Scientist: The residue that stands out in this site is a tyrosine near the end of a target helix, with a leucine-containing loop right after it. The target is a nuclear pore complex subunit from Cytophagales, perhaps only one domain of it. The binder is an antibody Fv with heavy chain HC and light chain LC. The sequences are these.

Target: MYTAKGTESSPEIHLDFQKGLFRISGKSIPENPWEVYQPILDHLAEYQKAPISDTILEIELEFFNTSSSKMLLDIINELEKIHAANKSNVLIKWMYNDEDMMEVGEDFKYLLSVPFELINVS

Starting design: VH: QVQLQQSDAELVKPGASVKISCKASGYTFTSDFMHWAKQKPEQGLEWIGYINPESGKTKYNEKFKGKATLTADKSSSTAYMQLNSLTSEDSAVYFCKRAGRPHWGQGTTLTVSS VL: DIQMTQSPASLSVSVGETVTITCRASENIDIFLAWYQQKQGKSPQLLVYATDYLADGVPSRFSGSGSGTQYSLKINSLQSEDFGSYYCQHFKNLVETFGGGTRLEIK

A model of the two together, with the target as the first chain:
């Protein structure tokens, strides 16, 4: 299991590899996005070798910057590879509470072929 | 396998209307938006608009408002584009395209000739 | 209203050469840029999505790059099957914008 505590500029992160439940939430405007997101990518590189049968990534961000966009897409693409290889049933849950974040979620969904749900949590 | 099968080429007279179909298979039709694009001979691609097949909600490029009307039929998994008041400027190949990593229809050639 | 300026409009090259096609956006478009290849009489086929990800089955001689307002598609060691037209595409809030295209011809 990997966890990181959220701050005013970085998200809360929870990766439960035994349950296949991954969550990124809060705010993401870090000065160095690689320090925030690279640990997730490193763990996914190991997870993809023997993933659990069902994998869920929940994203519930109030807002995030452009550099976070690239890192989030990198993470989702690693999960998409696991899905495409039939190693796990992957689902991305994009949780939003305003129209701006809903529209960003739709733009991400249209880039990807992995199962991707937009969920209103307002 | 995802497939978008468009209706056959049309030869029509100026002033007429035409309705082009796009039948989807290999995925849940209502899960993705359907986009339409125009391509004139030896010219680039132009976005016409989209329809959300679940709700029927549409959005149009301003250039095509009043020209194009997008509809969808959930029961047949078919999207439609109607083009009105045809002129020679409407002669083109028209594509439907699923959103996301796109799957394109094969194109429907429209020729407007007197 | 975003404008996409693609260059060059056409290019005549020989098999084995390296080609770069560019797209300039009128404003920052983040990662939301795709590249398509279109053979005459066929539908466009996705080559690159989200700036630099290769679509499934696309040879590694293709690569995308860019950020902000400047984006490029590079074709290393060009093959005979690579001739055709190329388009960049941006989208935002589900609105799509295409570049003007580049016709790649054999010299």

Colleague: That tyrosine is Tyr110. In the starting design, HC Ala99, HC Gly100 and HC Arg101 from CDR-H3 meet it from one side, and LC Phe91 and LC Leu94 from CDR-L3 meet it too. Around it lie acidic Glu103, Glu106 and Asp107, and a second helix carries Lys70, Leu73, Asp74, Asn77 and Glu80. Residues without a chain label are the target's, and numbering is sequential along each chain. Everything here about structure and binding is computed, not measured in an experiment.

Scientist: Take the starting design as the template. The first variant combines HC A99E in CDR-H3 with LC F91L and K92L in CDR-L3. HC Ala99 packs against Tyr110, LC Phe91 covers Asp107, Tyr110 and Leu111, and LC Lys92 only grazes Asp107. What happens?

Colleague: The variant is a better predicted binder, so all three substitutions enter the template. HC Glu99 still packs against Tyr110, LC Leu91 keeps Asp107 and Tyr110 but not Leu111, and LC Leu92 still only grazes Asp107. These contacts don't explain the gain, and it can't be assigned to any one substitution.

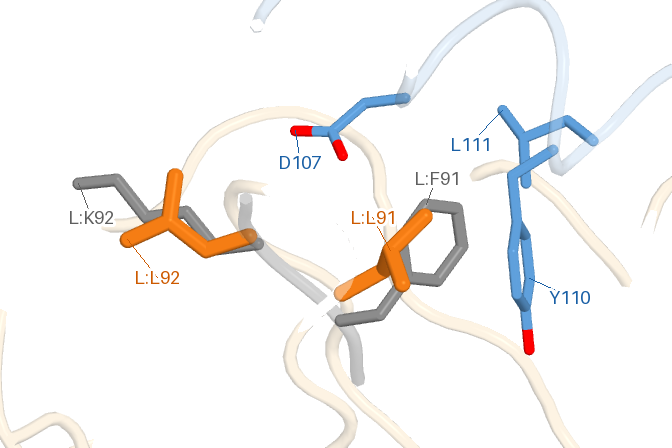
Close-up of LC F91L and K92L, with old side chains gray, new ones orange, and the target's Asp107, Tyr110 and Leu111 blue. These views use one predicted model apiece and draw its polar contacts as dashes; the text follows the consensus of the predictions, so the two can differ.

Scientist: Next is HC D32Y in CDR-H1. HC Asp32 makes only slight contact with Lys109, its opposite in charge.

Colleague: This substitution is predicted to be helpful, and it joins the template. Oddly, HC Tyr32 shows no lasting contact with the target in this model, so the contacts leave the improvement unexplained.

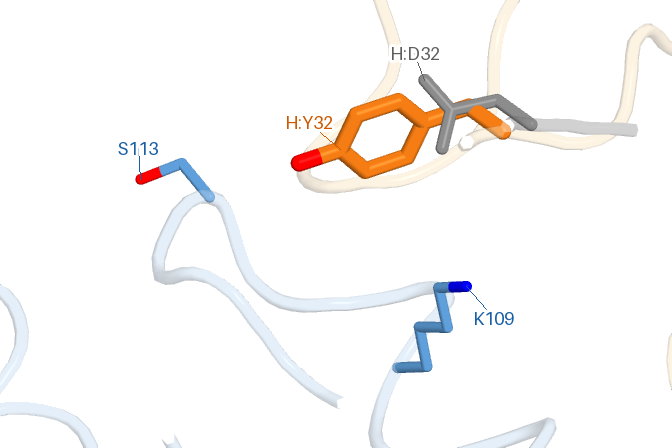
Close-up of HC D32Y, with the target's Lys109 and Ser113.

Scientist: Now LC Y53V in CDR-L2. LC Tyr53 lies against Leu73, Asp74 and Asn77, and its side chain hydrogen-bonds to both the backbone and the side chain of Asp74.

Colleague: Harmful, and by a large margin, according to the prediction; the template stands. LC Val53 merely skims Lys70, Leu73 and Asn77, and both hydrogen bonds are gone. The likely reason is that valine is smaller and has no hydroxyl group to bond with Asp74.

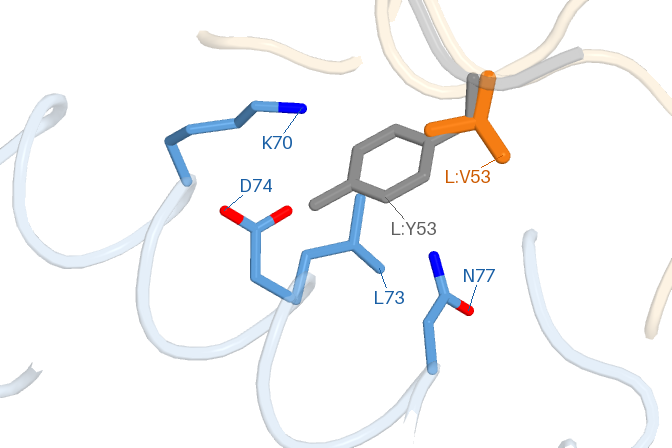
Close-up of LC Y53V, with the target's Lys70, Leu73, Asp74 and Asn77.

Scientist: Another variant joins HC K57N in CDR-H2, HC E99A in CDR-H3 and LC L91N in CDR-L3. HC Lys57 has no lasting target contact, HC Glu99 packs against Tyr110, and LC Leu91 against Asp107 and Tyr110.

Colleague: It is a much poorer predicted binder, and none of it is kept. The model doesn't place this variant reliably, so its new contacts can't be read. Polar asparagine may suit the spot beside Tyr110 less well than leucine, but the three substitutions can't be separated here.

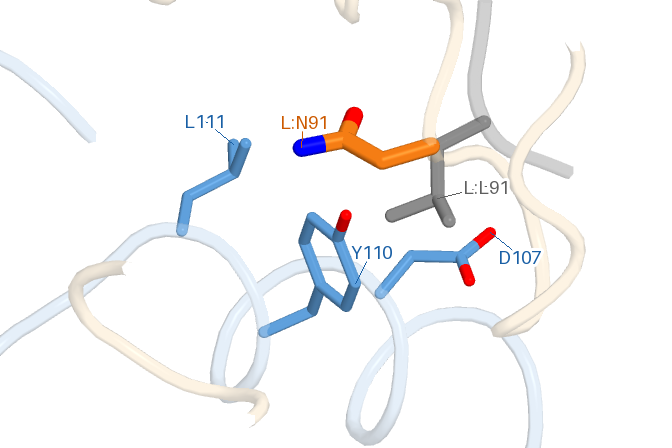
Close-up of LC L91N, laid onto the earlier design's pose, with the target's Asp107, Tyr110 and Leu111.

Scientist: What about HC R101G in CDR-H3 with LC D52Y in CDR-L2 and LC N93V in CDR-L3? HC Arg101 forms a salt bridge with Glu80, bonds through its side chain to the backbone of Leu111, and pairs backbone to backbone with Tyr110 and Leu112. LC Asp52 forms a salt bridge with Lys70. LC Asn93 packs against and hydrogen-bonds to Glu103, and its backbone bonds to Asp107.

Colleague: The template again stays as it is, because the combination is predicted to be severely harmful. No dependable placement comes out, so there are no new contacts to compare. One plausible cause is charge: glycine and tyrosine can't replace the salt bridges to Glu80 and Lys70. How much each substitution costs remains open.

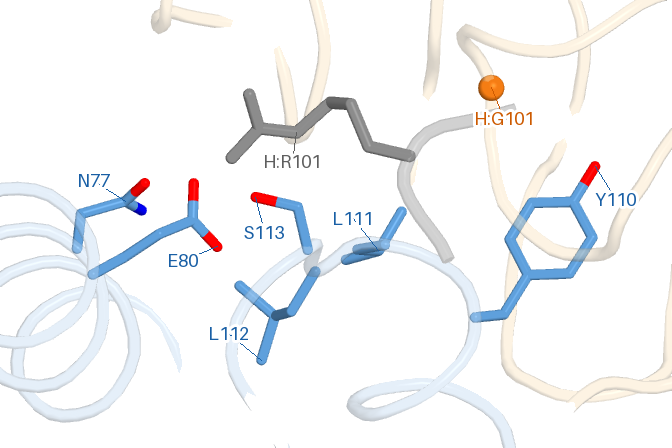
Close-up of HC R101G, laid onto the earlier design's pose, with the target's Asn77, Glu80, Tyr110, Leu111, Leu112 and Ser113.

Scientist: Then three light-chain substitutions: F32Y in CDR-L1, Y53M in CDR-L2 and Q89V in CDR-L3. LC Phe32 packs against Asp107, Phe108 and Leu111, LC Tyr53 has the contacts already described, and LC Gln89 hydrogen-bonds to Tyr110.

Colleague: By prediction this variant binds far less well, and it is dropped. Its pose is too uncertain to read. Methionine and valine can't make the side-chain hydrogen bonds of the residues they replace, which may contribute. LC Y53V shows that losing LC Tyr53 can be costly by itself, but the shares of F32Y and Q89V are unknown.

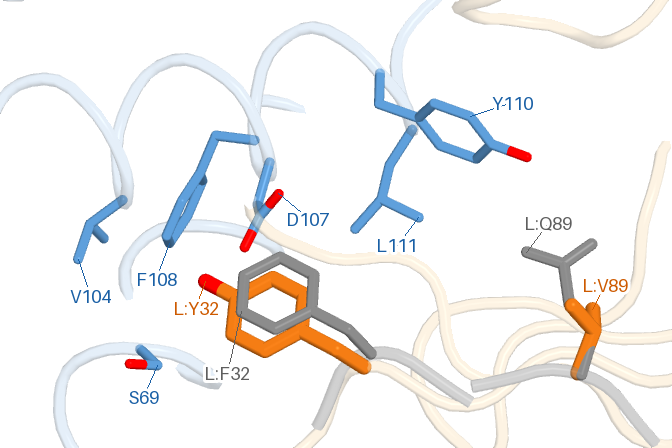
Close-up of LC F32Y and Q89V, laid onto the earlier design's pose, with the target's Ser69, Val104, Asp107, Phe108, Tyr110 and Leu111.

Scientist: Consider HC G100V in CDR-H3 with LC Y49H in the framework and LC L94R in CDR-L3. HC Gly100 pairs backbone to backbone with Tyr110, LC Tyr49 hydrogen-bonds to Asn77, and LC Leu94 packs against Glu106 and Tyr110 while its backbone bonds to Asp107.

Colleague: A much poorer predicted binder, despite a new salt bridge from LC Arg94 to Glu106. HC Val100 packs against Tyr110 but loses the backbone pairing, and LC His49 has no lasting contact. HC Ser31, HC His35 and HC Arg101 also lose contacts with Lys109 or Tyr110. The new charge pair apparently doesn't make up for these losses, though the blame can't be divided. The template is unchanged.

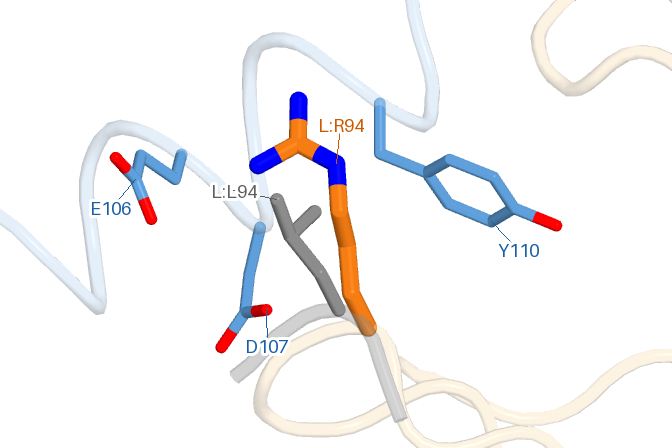
Close-up of LC L94R, with the target's Glu106, Asp107 and Tyr110.

Scientist: Two CDR-H1 substitutions come together next, HC S31T and M34I. The backbone of HC Ser31 hydrogen-bonds to Lys109, while HC Met34 has no lasting target contact.

Colleague: Together they are predicted to be helpful, and both are carried forward. HC Thr31 keeps the backbone bond to Lys109, and HC Ile34 remains without a lasting contact. Nothing at the interface accounts for the gain.

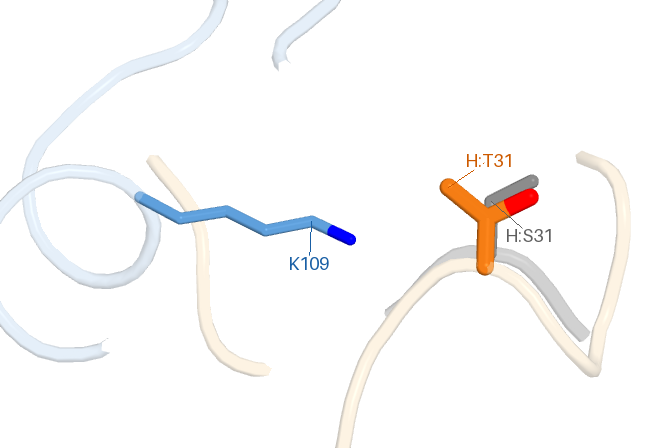
Close-up of HC S31T, with the target's Lys109.

Scientist: LC N93W is tried alone. LC Asn93 still packs against and hydrogen-bonds to Glu103, with its backbone bonded to Asp107.

Colleague: The substitution is predicted to be harmful, though less drastically than several others, so the template keeps asparagine. LC Trp93 still packs against Glu103 and keeps the backbone bond, but the side-chain hydrogen bond disappears. LC Ala50 gains packing against Leu73. Probably the large, mostly nonpolar tryptophan is a weak substitute for a polar group facing an acid.

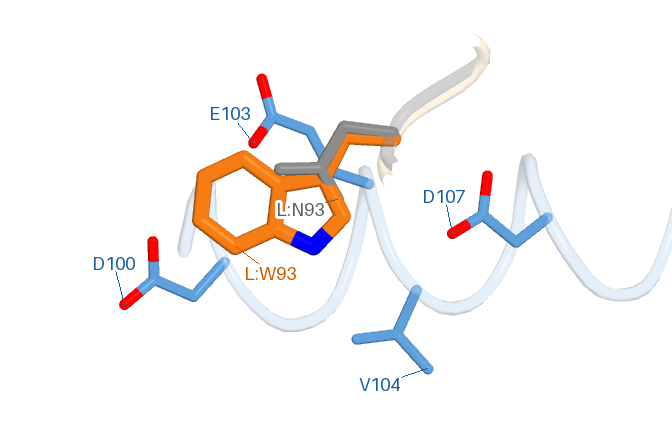
Close-up of LC N93W, with the target's Asp100, Glu103, Val104 and Asp107.

Scientist: And LC E96P, also in CDR-L3? LC Glu96 packs against Tyr110 and hydrogen-bonds to it.

Colleague: This one is a far poorer predicted binder and is set aside. LC Pro96 has no lasting contact with the target. The hydrogen bonds from LC Gln89 to Tyr110 and from LC Asn93 to Glu103 vanish as well, and HC Glu99 ends up near Glu106, which has the same charge. Proline's side chain has no polar group to replace the bond to Tyr110, a likely part of the loss.

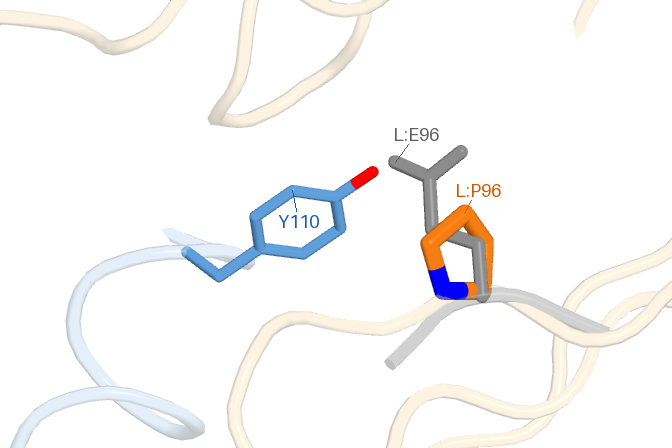
Close-up of LC E96P, with the target's Tyr110.

Scientist: HC E99A now appears by itself, with HC Glu99 packed against Tyr110.

Colleague: Alone, it is predicted to be strongly harmful, so glutamate stays. HC Ala99 still touches Tyr110, but LC Gln89 and LC Asn93 again lose their hydrogen bonds to Tyr110 and Glu103. The longer glutamate may simply cover more of the tyrosine. This also suggests that E99A contributes to the earlier loss alongside HC K57N and LC L91N.

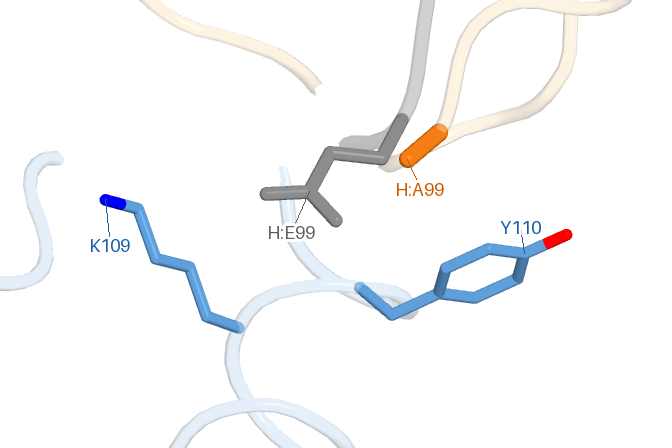
Close-up of HC E99A, with the target's Lys109 and Tyr110.

Scientist: The next variant pairs LC L92H with LC L94N, both in CDR-L3. LC Leu92 grazes Asp107. LC Leu94 packs against Glu106 and Tyr110, with its backbone bonded to Asp107.

Colleague: Binding is predicted to be much poorer, and the template holds. LC His92 still only grazes Asp107. LC Asn94 gains a hydrogen bond to Glu106 but gives up the packing and the backbone bond. LC Tyr53 shifts too, gaining a bond to the backbone of Lys70 and losing its packing on Asn77. Leucine's greasy bulk against Tyr110 probably matters more than one new polar contact, though the two substitutions aren't separated.

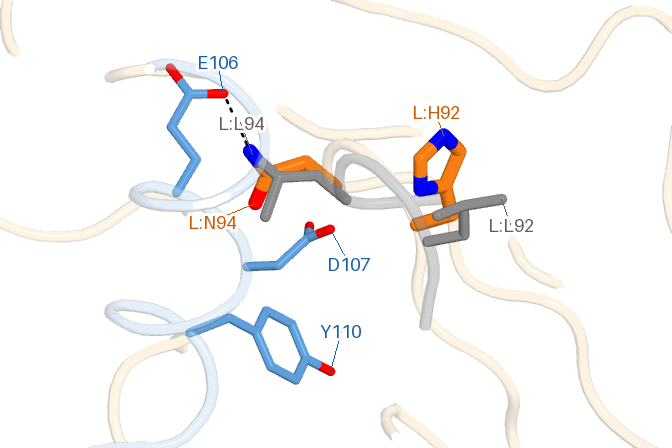
Close-up of LC L92H and L94N, with the target's Glu106, Asp107 and Tyr110.

Scientist: HC H35V is in CDR-H1, where HC His35 packs against Tyr110.

Colleague: A large loss is predicted, and histidine remains. HC Val35 only brushes Tyr110, and the bonds from LC Gln89 and LC Asn93 are lost once more. Valine is smaller and not aromatic, which plausibly makes it a poorer partner for the tyrosine ring.

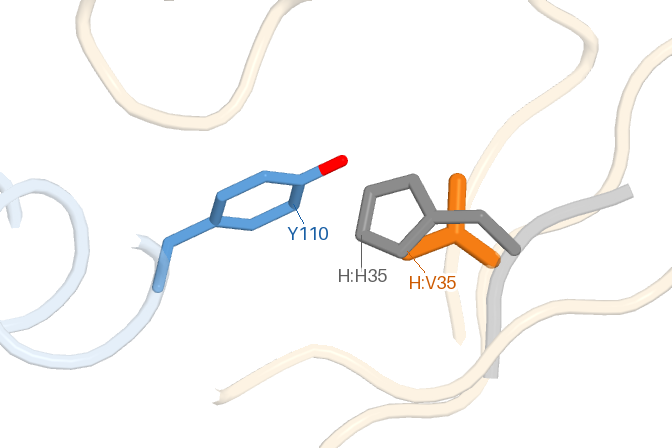
Close-up of HC H35V, with the target's Tyr110.

Scientist: Then HC F33Q in CDR-H1 with LC I31F in CDR-L1 and LC N93S in CDR-L3. HC Phe33 lightly touches Glu106, LC Ile31 packs against Ser69, Lys70 and Leu73, and LC Asn93 has its usual contacts with Glu103 and Asp107.

Colleague: Harmless as a set, with predicted binding about the same, so the template isn't replaced. HC Gln33 keeps the light touch, and LC Phe31 packs against the same three residues. LC Ser93 keeps both hydrogen bonds but not the packing, and LC Asp30 loses its bond to Ser69. Serine is small but polar, which may be why the link to Glu103 survives.

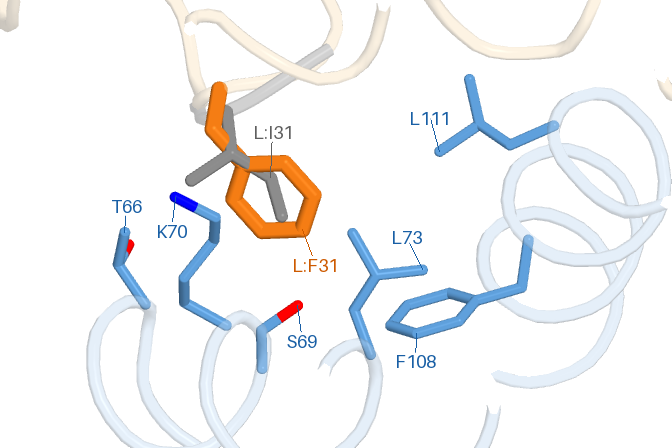
Close-up of LC I31F, with the target's Thr66, Ser69, Lys70, Leu73, Phe108 and Leu111.

Scientist: Which design stands at the end?

Colleague: The template carrying HC S31T, D32Y, M34I and A99E with LC F91L and K92L. It is a far better predicted binder than the starting design, and its modelled interface is confident. HC Tyr32 now packs against Lys109.

Final design: VH: QVQLQQSDAELVKPGASVKISCKASGYTFTTYFIHWAKQKPEQGLEWIGYINPESGKTKYNEKFKGKATLTADKSSSTAYMQLNSLTSEDSAVYFCKREGRPHWGQGTTLTVSS VL: DIQMTQSPASLSVSVGETVTITCRASENIDIFLAWYQQKQGKSPQLLVYATDYLADGVPSRFSGSGSGTQYSLKINSLQSEDFGSYYCQHLLNLVETFGGGTRLEIK

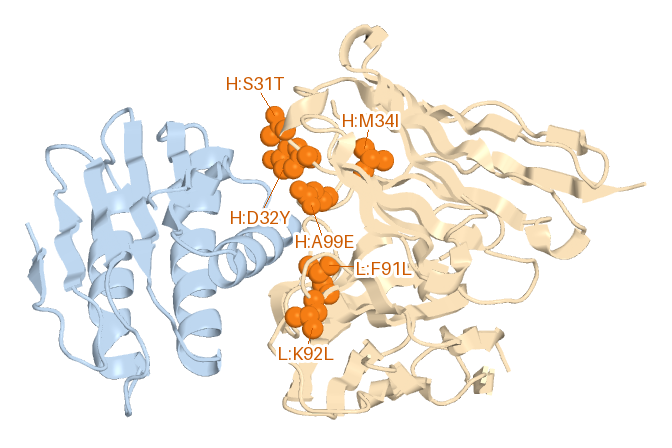
The whole final complex, with the target pale blue, the binder pale orange, and side chains that differ from the start shown as orange spheres.

Scientist: So what does this target want from a binder?

Colleague: Above all, the predictions favor a close-fitting pocket around Tyr110. They support HC His35 for aromatic packing, HC Glu99 rather than alanine, and LC Glu96 for packing plus a hydrogen bond; proline there is best avoided. LC Leu94 looks worth keeping, since arginine and asparagine both appear in much poorer variants despite reaching Glu106, though always with other substitutions.

On the neighboring helix, LC Tyr53 is favored for its size and its hydroxyl group near Asp74. Opposite Glu103, LC position 93 seems to want a small polar side chain: asparagine is kept, serine is tolerated in a combination, and tryptophan is poorer. HC Arg101 facing Glu80 and LC Asp52 facing Lys70 make sensible charge pairs, but they are only tested together, so their separate value is uncertain. The CDR-H1 gains are worth keeping, even though the contacts don't explain them.